A cysteine ringed by arginines and aromatic side chains is the most distinctive residue of this site, which lies on the loops of a pentapeptide repeat family protein from Cyanophyceae.

The target sequence: MTQTIAQCALQGASELLSRYQRGERHFPQSCLEYAFLRGADLRGANLEGSDLHGANLRYANLRGSNLAKADLRCADLRYADLEGACLEGANLRGSLYNHSTCFPVGFDPVTAGMQPFEF

The starting binder, a nanobody (VHH): QVQLAETGGGLVQPGGARTLSCAASESTSRIRWWGWYRQAPGKPRELVAEININGDTDYGDSLKGRFTISRDNAANTVNLQMNNLAPEDTALYYCNAFTTGRYRAAEYWGQGTQVTVSS

Structure prediction before any mutation:
Amino acid sequence: MTQTIAQCALQGASELLSRYQRGERHFPQSCLEYAFLRGADLRGANLEGSDLHGANLRYANLRGSNLAKADLRCADLRYADLEGACLEGANLRGSLYNHSTCFPVGFDPVTAGMQPFEF
Amino acid sequence: QVQLAETGGGLVQPGGARTLSCAASESTSRIRWWGWYRQAPGKPRELVAEININGDTDYGDSLKGRFTISRDNAANTVNLQMNNLAPEDTALYYCNAFTTGRYRAAEYWGQGTQVTVSS
């Protein structure tokens, strides 16, 4: 399902993080292109189909999150924790990871087209 | 290849103000976010401020309100206004830029500019 910009339910990191802090967990199809989510606590968040192209997710806690069908192209995932996350259908081509990035069991960042990038 | 050059450092009295500027060596439409970081001797490099192409910003802990990042897209520069400076703000300040291409992201760093707040 292709989402147009006109149908984004949520825009920007600030709105996302505020709603998460209030206990919301359901954020499908969010417009988060280039969002600043460094160190964000997003455990268990539903971000299915969201646009995270080029987002700064360094040190983000995404354990158990739903990122199915998300656009993560060129996102910075160095030091991020994706253990238990769903990445089915997600596009991670060109995104960054390093030795500290944690992935779900069975996920291969090389096959996904991610770039190893230390520092 | 993007080369970044910081200017505006120097000696400042406590309570003073300083504006740092960072210019890219060439105009490029692929820079998606800029950042300022700082490093005091013996300490890890830490985030000061970030700004993306949408104008969204993020700041290091307790720096919002005293420090303001802004971007001049026509000049291809990013600026950091620093107010009410204290000796603990003494550090080497680095500009950085994050670019996205077709299937790659990249990060570039300047050489840094020293800000010294007299005690």

The structures and outcomes here are all predictions, with no binding measurements behind them. Numbering runs sequentially along each chain rather than by an antibody scheme, and residues are the nanobody's unless marked as the target's.

At the start, CDR3 covered that cysteine, target Cys74, while CDR1 and CDR2 gathered around target Tyr34 and Phe36.

Trial 1 combined p.Phe98Met and p.Gly101Ser in CDR3 and gave a predicted loss. Methionine touched target Asp76 and Leu96 as phenylalanine had, while serine gave up glycine's faint contact with target Cys74. These small differences do not readily explain the result.

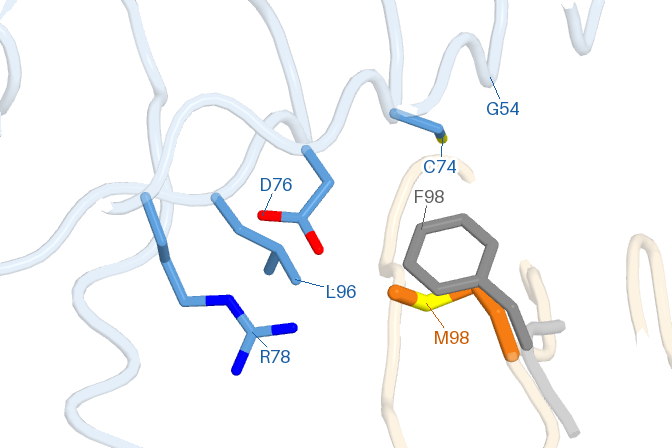
The change p.Phe98Met near target Asp76 and Leu96, with the old side chain in gray, the new one in orange and target residues in blue. The close-ups each come from a single predicted structure, whose polar contacts are dashed; the text counts only contacts that most of the models share.

With p.Ile51Trp in CDR2 and p.Glu107Thr in CDR3, trial 2 underperformed in silico. Position 51 only grazed target Phe36 either way. Glu107, however, had formed salt bridges with target Arg58 and Arg78, which a short, neutral threonine cannot replace. That was probably the costlier change.

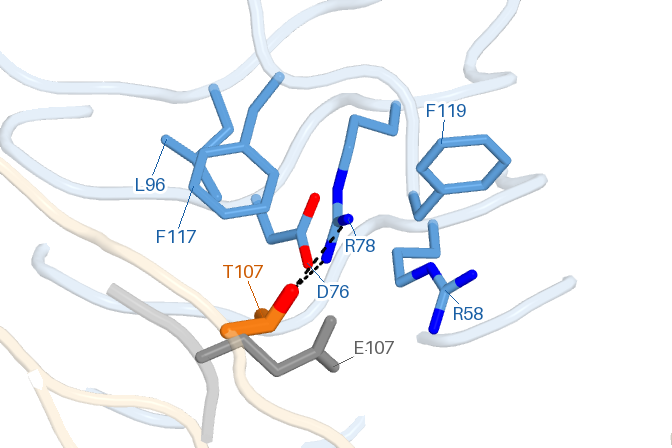
The change p.Glu107Thr beside target Arg58, Arg78 and Phe117.

Trial 3 introduced p.Trp33Arg in CDR1 and p.Tyr103Asp in CDR3, and the modelled interface improved. Arg33 kept tryptophan's contacts with target Phe36 and Asn56 and added a salt bridge to target Asp76, despite the like charge of target Arg78 nearby. Where tyrosine had simply rested against target Arg93, Asp103 formed a salt bridge, and its backbone hydrogen-bonded to that of target Gly94. Elsewhere, Leu47, Asp58 and Tyr59 engaged target Arg38. Charge pairing plausibly helped, though neither change was tested alone. Both entered the parent sequence.

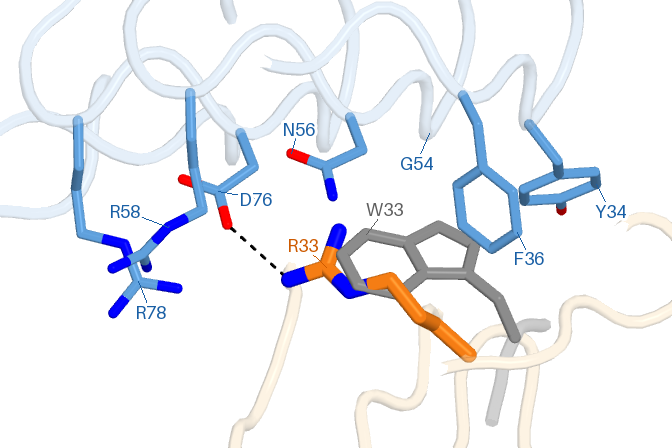
The change p.Trp33Arg among target Phe36, Asn56, Asp76 and Arg78.

Trial 4, p.Arg33Val with p.Ile53Phe in CDR2, produced a far poorer predicted binder. Valine still met target Phe36 but no longer reached target Asn56 or Asp76, and the polar links to target Arg38 disappeared. Phe53 lay against target Tyr34 as isoleucine had, so suspicion falls mainly on position 33.

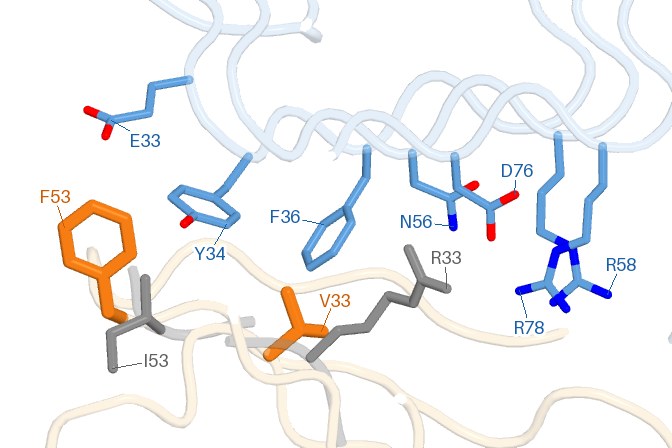
The changes p.Arg33Val and p.Ile53Phe with target Tyr34, Phe36 and Asp76.

In trial 5, p.Tyr59Phe in CDR2 and p.Phe98Thr made the modelled interaction weaker. Threonine lost the contact with target Leu96, while target Arg38 lost its hydrogen bond to position 59 and its salt bridge to Asp58. Tyr59 had bonded through its backbone, so any effect of removing its hydroxyl was presumably indirect.

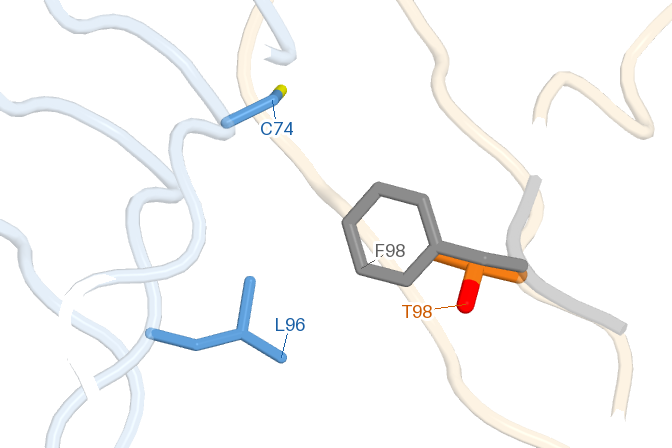
The change p.Phe98Thr near target Cys74 and Leu96.

Trial 6 tested p.Ala105Ile alone in CDR3 and brought a large predicted loss. Alanine had nestled against target Cys74. Isoleucine kept the backbone hydrogen bond to target Gln115 but leaned on target Leu96 instead, and Phe98 lost its own contact with that leucine. There seems to be little room here for more than a methyl group.

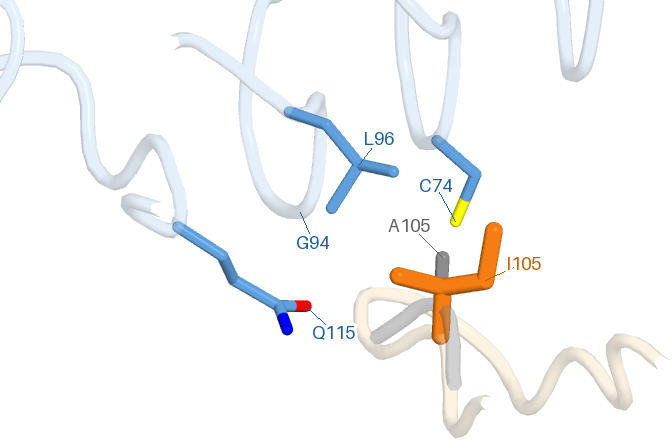
The change p.Ala105Ile among target Cys74, Leu96 and Gln115.

Trial 7 paired p.Glu50Val in CDR2 with p.Arg102Glu in CDR3, and the modelled interface deteriorated. Valine stayed against target Phe36 but could not make glutamate's hydrogen bond to target Asn56. Position 102 only skimmed target His53, Arg73 and Cys74 with either charge, so placing an acid near an arginine yielded no salt bridge.

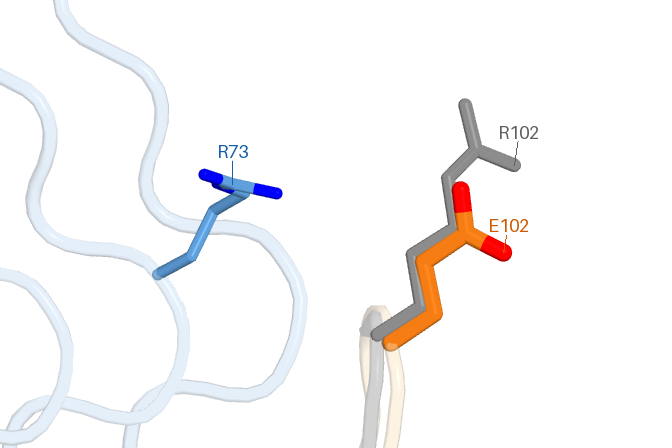
The change p.Arg102Glu beside target Arg73.

The single CDR3 change p.Thr100Ile in trial 8 outperformed the parent sequence in silico. Threonine had hydrogen-bonded to target Tyr34 and touched target Cys74. Isoleucine traded that bond for broader packing across target Tyr34, Gly54 and Cys74, and the backbones of Gly101 and Arg102 gained hydrogen bonds to target His53. The larger nonpolar side chain apparently seated the loop better, and it was carried forward.

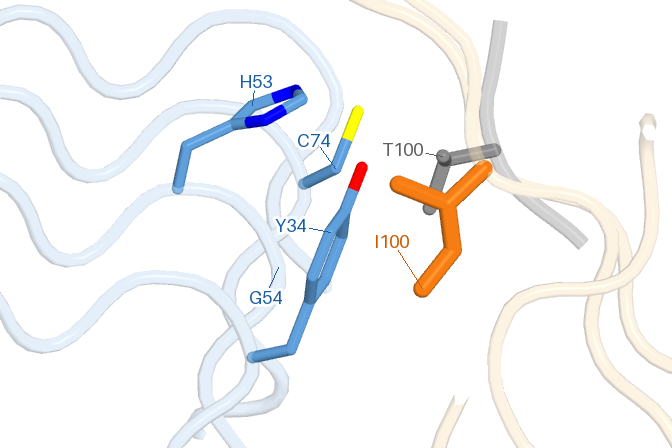
The change p.Thr100Ile with target Tyr34, His53, Gly54 and Cys74.

Trial 9, p.Arg102Trp, left predicted binding about the same and was not kept. Tryptophan added contact with target Arg73, while the hydrogen bonds to target His53 and Arg73 persisted. Those came from the backbone, which may explain why such a different side chain was tolerated.

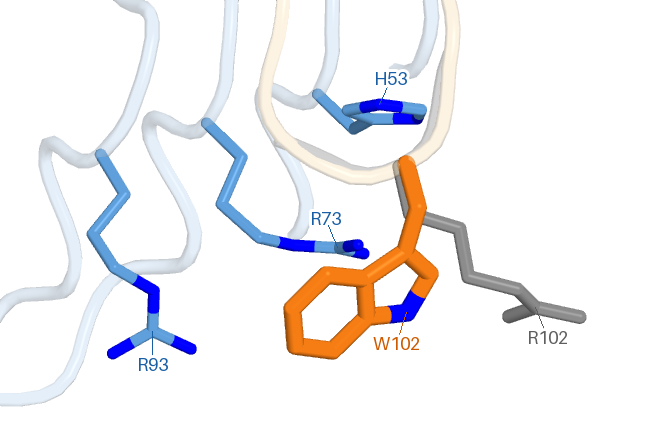
The change p.Arg102Trp near target His53, Arg73 and Arg93.

When trial 10 combined p.Ala105Ile with p.Glu107Asp, the modelled interaction got much weaker. Isoleucine again exchanged target Cys74 for target Leu96. Aspartate, one methylene shorter than glutamate, touched target Phe117 and lost the salt bridge to target Arg78. Since Ile105 was already damaging alone, the cost of the shorter acid remained unclear.

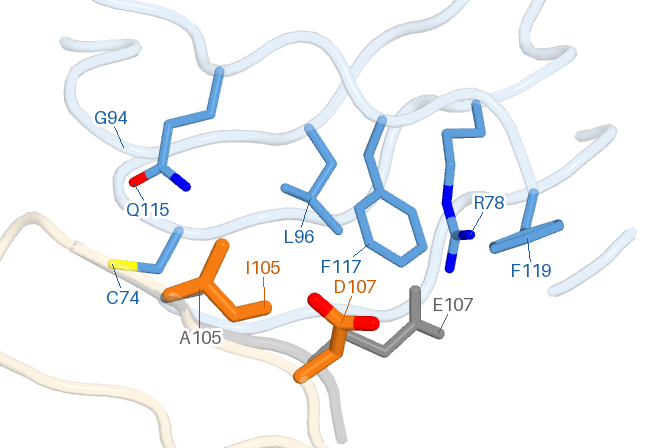
The changes p.Ala105Ile and p.Glu107Asp with target Cys74, Arg78, Leu96 and Phe117.

Trial 11 made p.Asn54Arg in CDR2 and p.Ala105Leu, and underperformed badly in silico. Position 54 stayed at the fringe, near target Glu33. Leucine reached both target Cys74 and Leu96, but the backbone hydrogen bond to target Gln115 was gone, again suggesting that bulk at 105 disturbs the loop's fit.

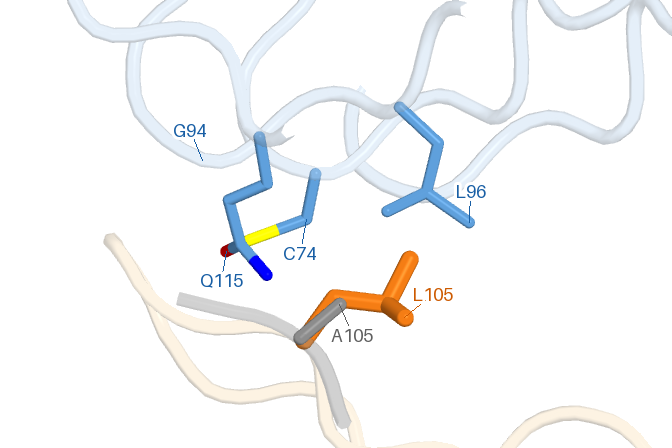
The change p.Ala105Leu among target Cys74, Leu96 and Gln115.

In trial 12, p.Glu50Asp made no clear predicted difference, and the parent sequence stood. The shorter acid remained against target Phe36 without the hydrogen bond to target Asn56. That bond therefore looks dispensable, and its loss alone is unlikely to explain trial 7.

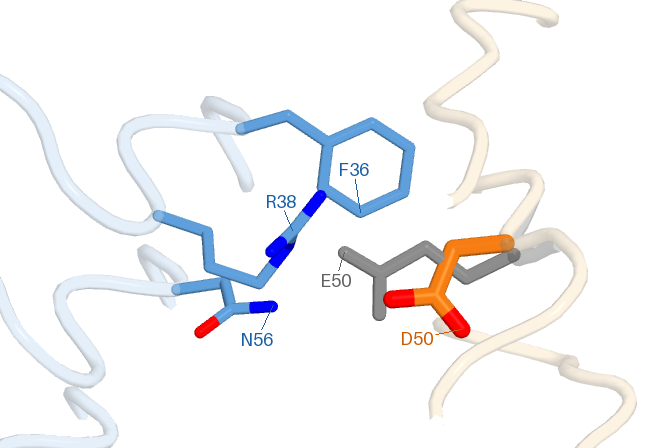
The change p.Glu50Asp near target Phe36, Arg38 and Asn56.

Trial 13, p.Arg32Asn in CDR1 with p.Glu50Gln, came out about level in silico and was not adopted. Glutamine preserved the contacts with target Phe36 and Asn56 without a charge. Asn32 gave up arginine's hydrogen bond and close packing with target Tyr34, at no evident net cost.

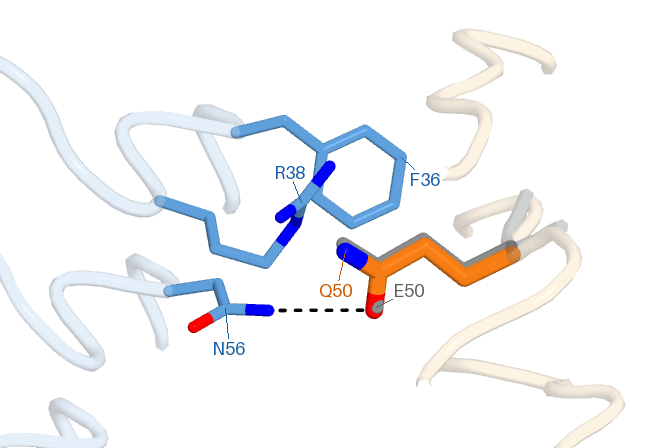
The change p.Glu50Gln near target Phe36, Arg38 and Asn56.

With p.Gly101Pro and p.Asp103Leu in trial 14, the modelled interface deteriorated sharply. Leucine lost the salt bridge to target Arg93 and the backbone bond to target Gly94. Positions 101 and 102 also stopped hydrogen-bonding to target His53, perhaps because proline restricts the backbone and lacks an amide hydrogen. Either change could have been responsible.

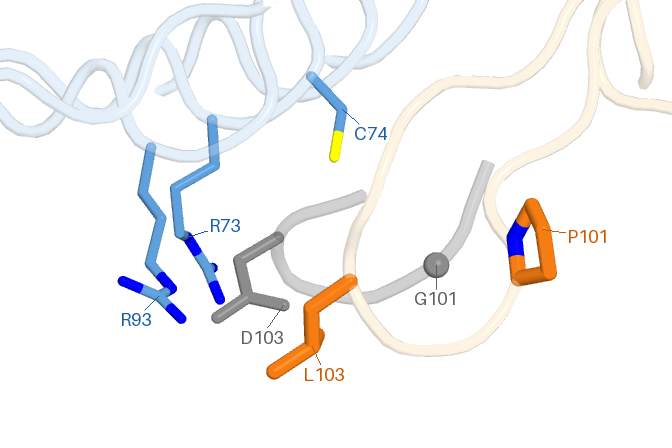
The changes p.Asp103Leu and p.Gly101Pro with target Arg73, Cys74 and Arg93.

Trial 15 applied p.Asp103Tyr and p.Glu107His, for a large predicted loss. Tyrosine only brushed target Arg93, and histidine lay against target Leu96 and Phe117 instead of pairing with target Arg78. A new salt bridge between Glu50 and target Arg58 apparently could not make up for removing both CDR3 acids.

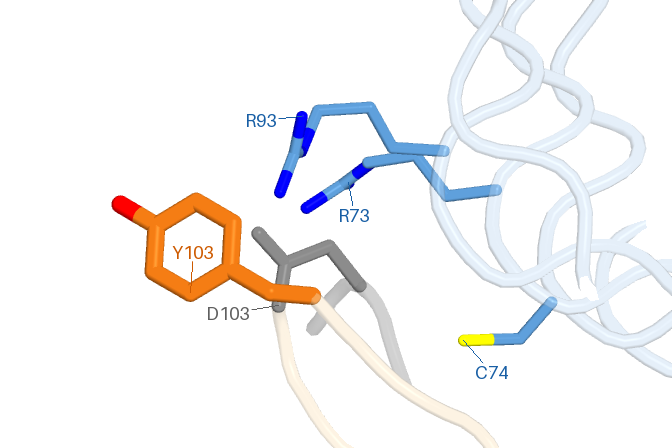
The change p.Asp103Tyr beside target Arg73, Cys74 and Arg93.

The trial 16 variant, p.Arg32Leu with p.Arg33Gly, was a much poorer predicted binder. The arginines had tied CDR1 to target Tyr34, Phe36, Asn56 and Asp76. Without them the nanobody could not be placed reliably, so its new contacts are unknown, although the outcome agrees with trial 4 in pointing to Arg33.

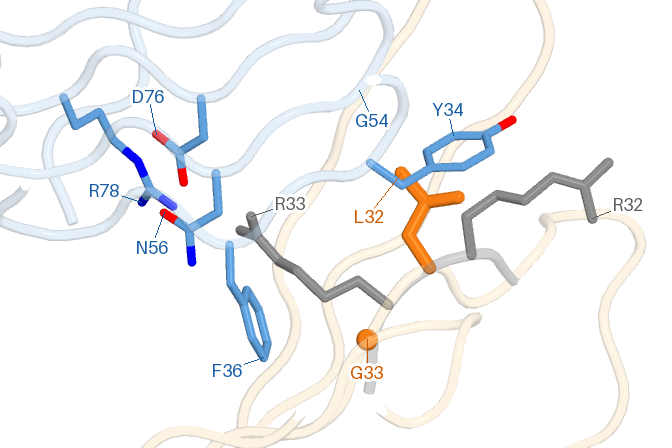
The changes p.Arg33Gly and p.Arg32Leu with target Tyr34, Phe36 and Asp76.

Trial 17 put p.Asn52Leu and p.Asp56Glu into CDR2, and the modelled interaction got weaker. Either acid at 56 touched target Phe36. Leu52 lay against target Tyr34 and Phe36 but could not reproduce asparagine's hydrogen bond to that tyrosine's backbone. The tyrosine also lost its bond to Arg32 and its contact with Ile53, suggesting that Asn52 helped align this edge.

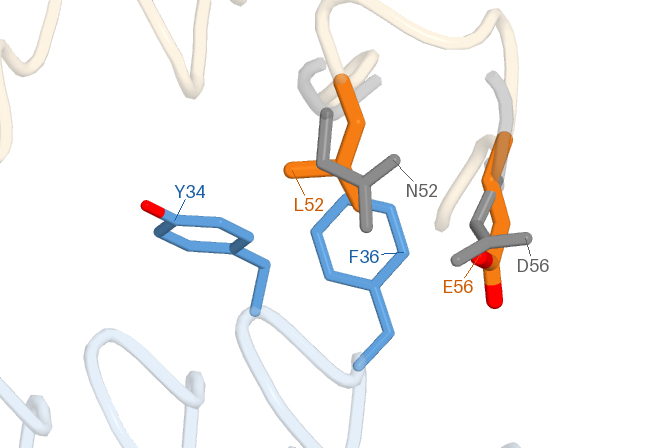
The changes p.Asn52Leu and p.Asp56Glu beside target Tyr34 and Phe36.

Trial 18 joined p.Phe98Leu with p.Arg102Tyr for a predicted gain, and both were kept. Leucine made lighter contact with target Leu96 than phenylalanine had. Tyrosine retained the backbone bonds to target His53 and Arg73 and added packing against that arginine. Tryptophan had done the same without benefit, so the contacts do not settle why this pair helped.

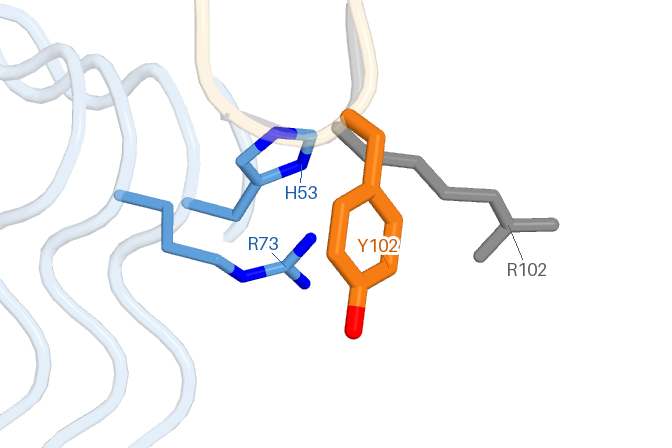
The change p.Arg102Tyr beside target His53 and Arg73.

That variant was the best overall and a far better predicted binder than the start, with a confidently modelled interface. It carried p.Trp33Arg, p.Phe98Leu, p.Thr100Ile, p.Arg102Tyr and p.Tyr103Asp.

Its sequence: QVQLAETGGGLVQPGGARTLSCAASESTSRIRRWGWYRQAPGKPRELVAEININGDTDYGDSLKGRFTISRDNAANTVNLQMNNLAPEDTALYYCNALTIGYDRAAEYWGQGTQVTVSS

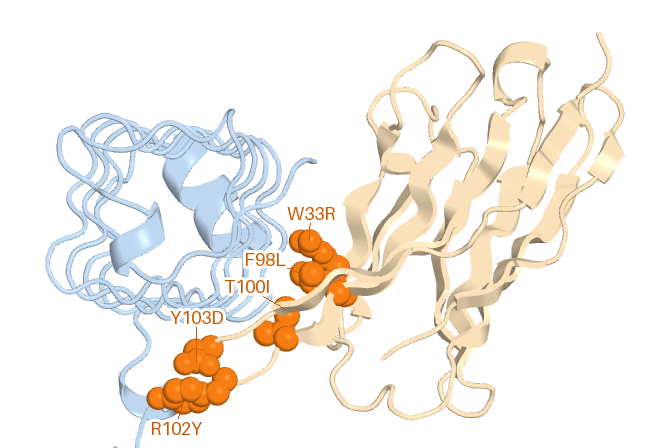
The whole final complex, with the target in pale blue, the nanobody in pale orange and side chains that differ from the start as orange spheres.

For this target, the predictions favor matched charges around a closely fitted nonpolar center. That means arginine at 33 for target Asp76, aspartate at 103 for target Arg93 and glutamate at 107 for target Arg78, although the evidence for each came from paired changes. Over target Cys74, single changes support isoleucine at 100 and a small alanine at 105. More tentatively, the predictions favor keeping Gly101 beside target His53, Asn52 at the backbone of target Tyr34, and Asp58 and Tyr59 beside target Arg38.

There is some freedom at 50, where aspartate and glutamine were tolerated, and at 102, which accepted aromatic residues and did best as tyrosine alongside Leu98. The things to avoid are bulk at 105, a small side chain at 33, removal of the CDR3 acids and, possibly, proline at 101.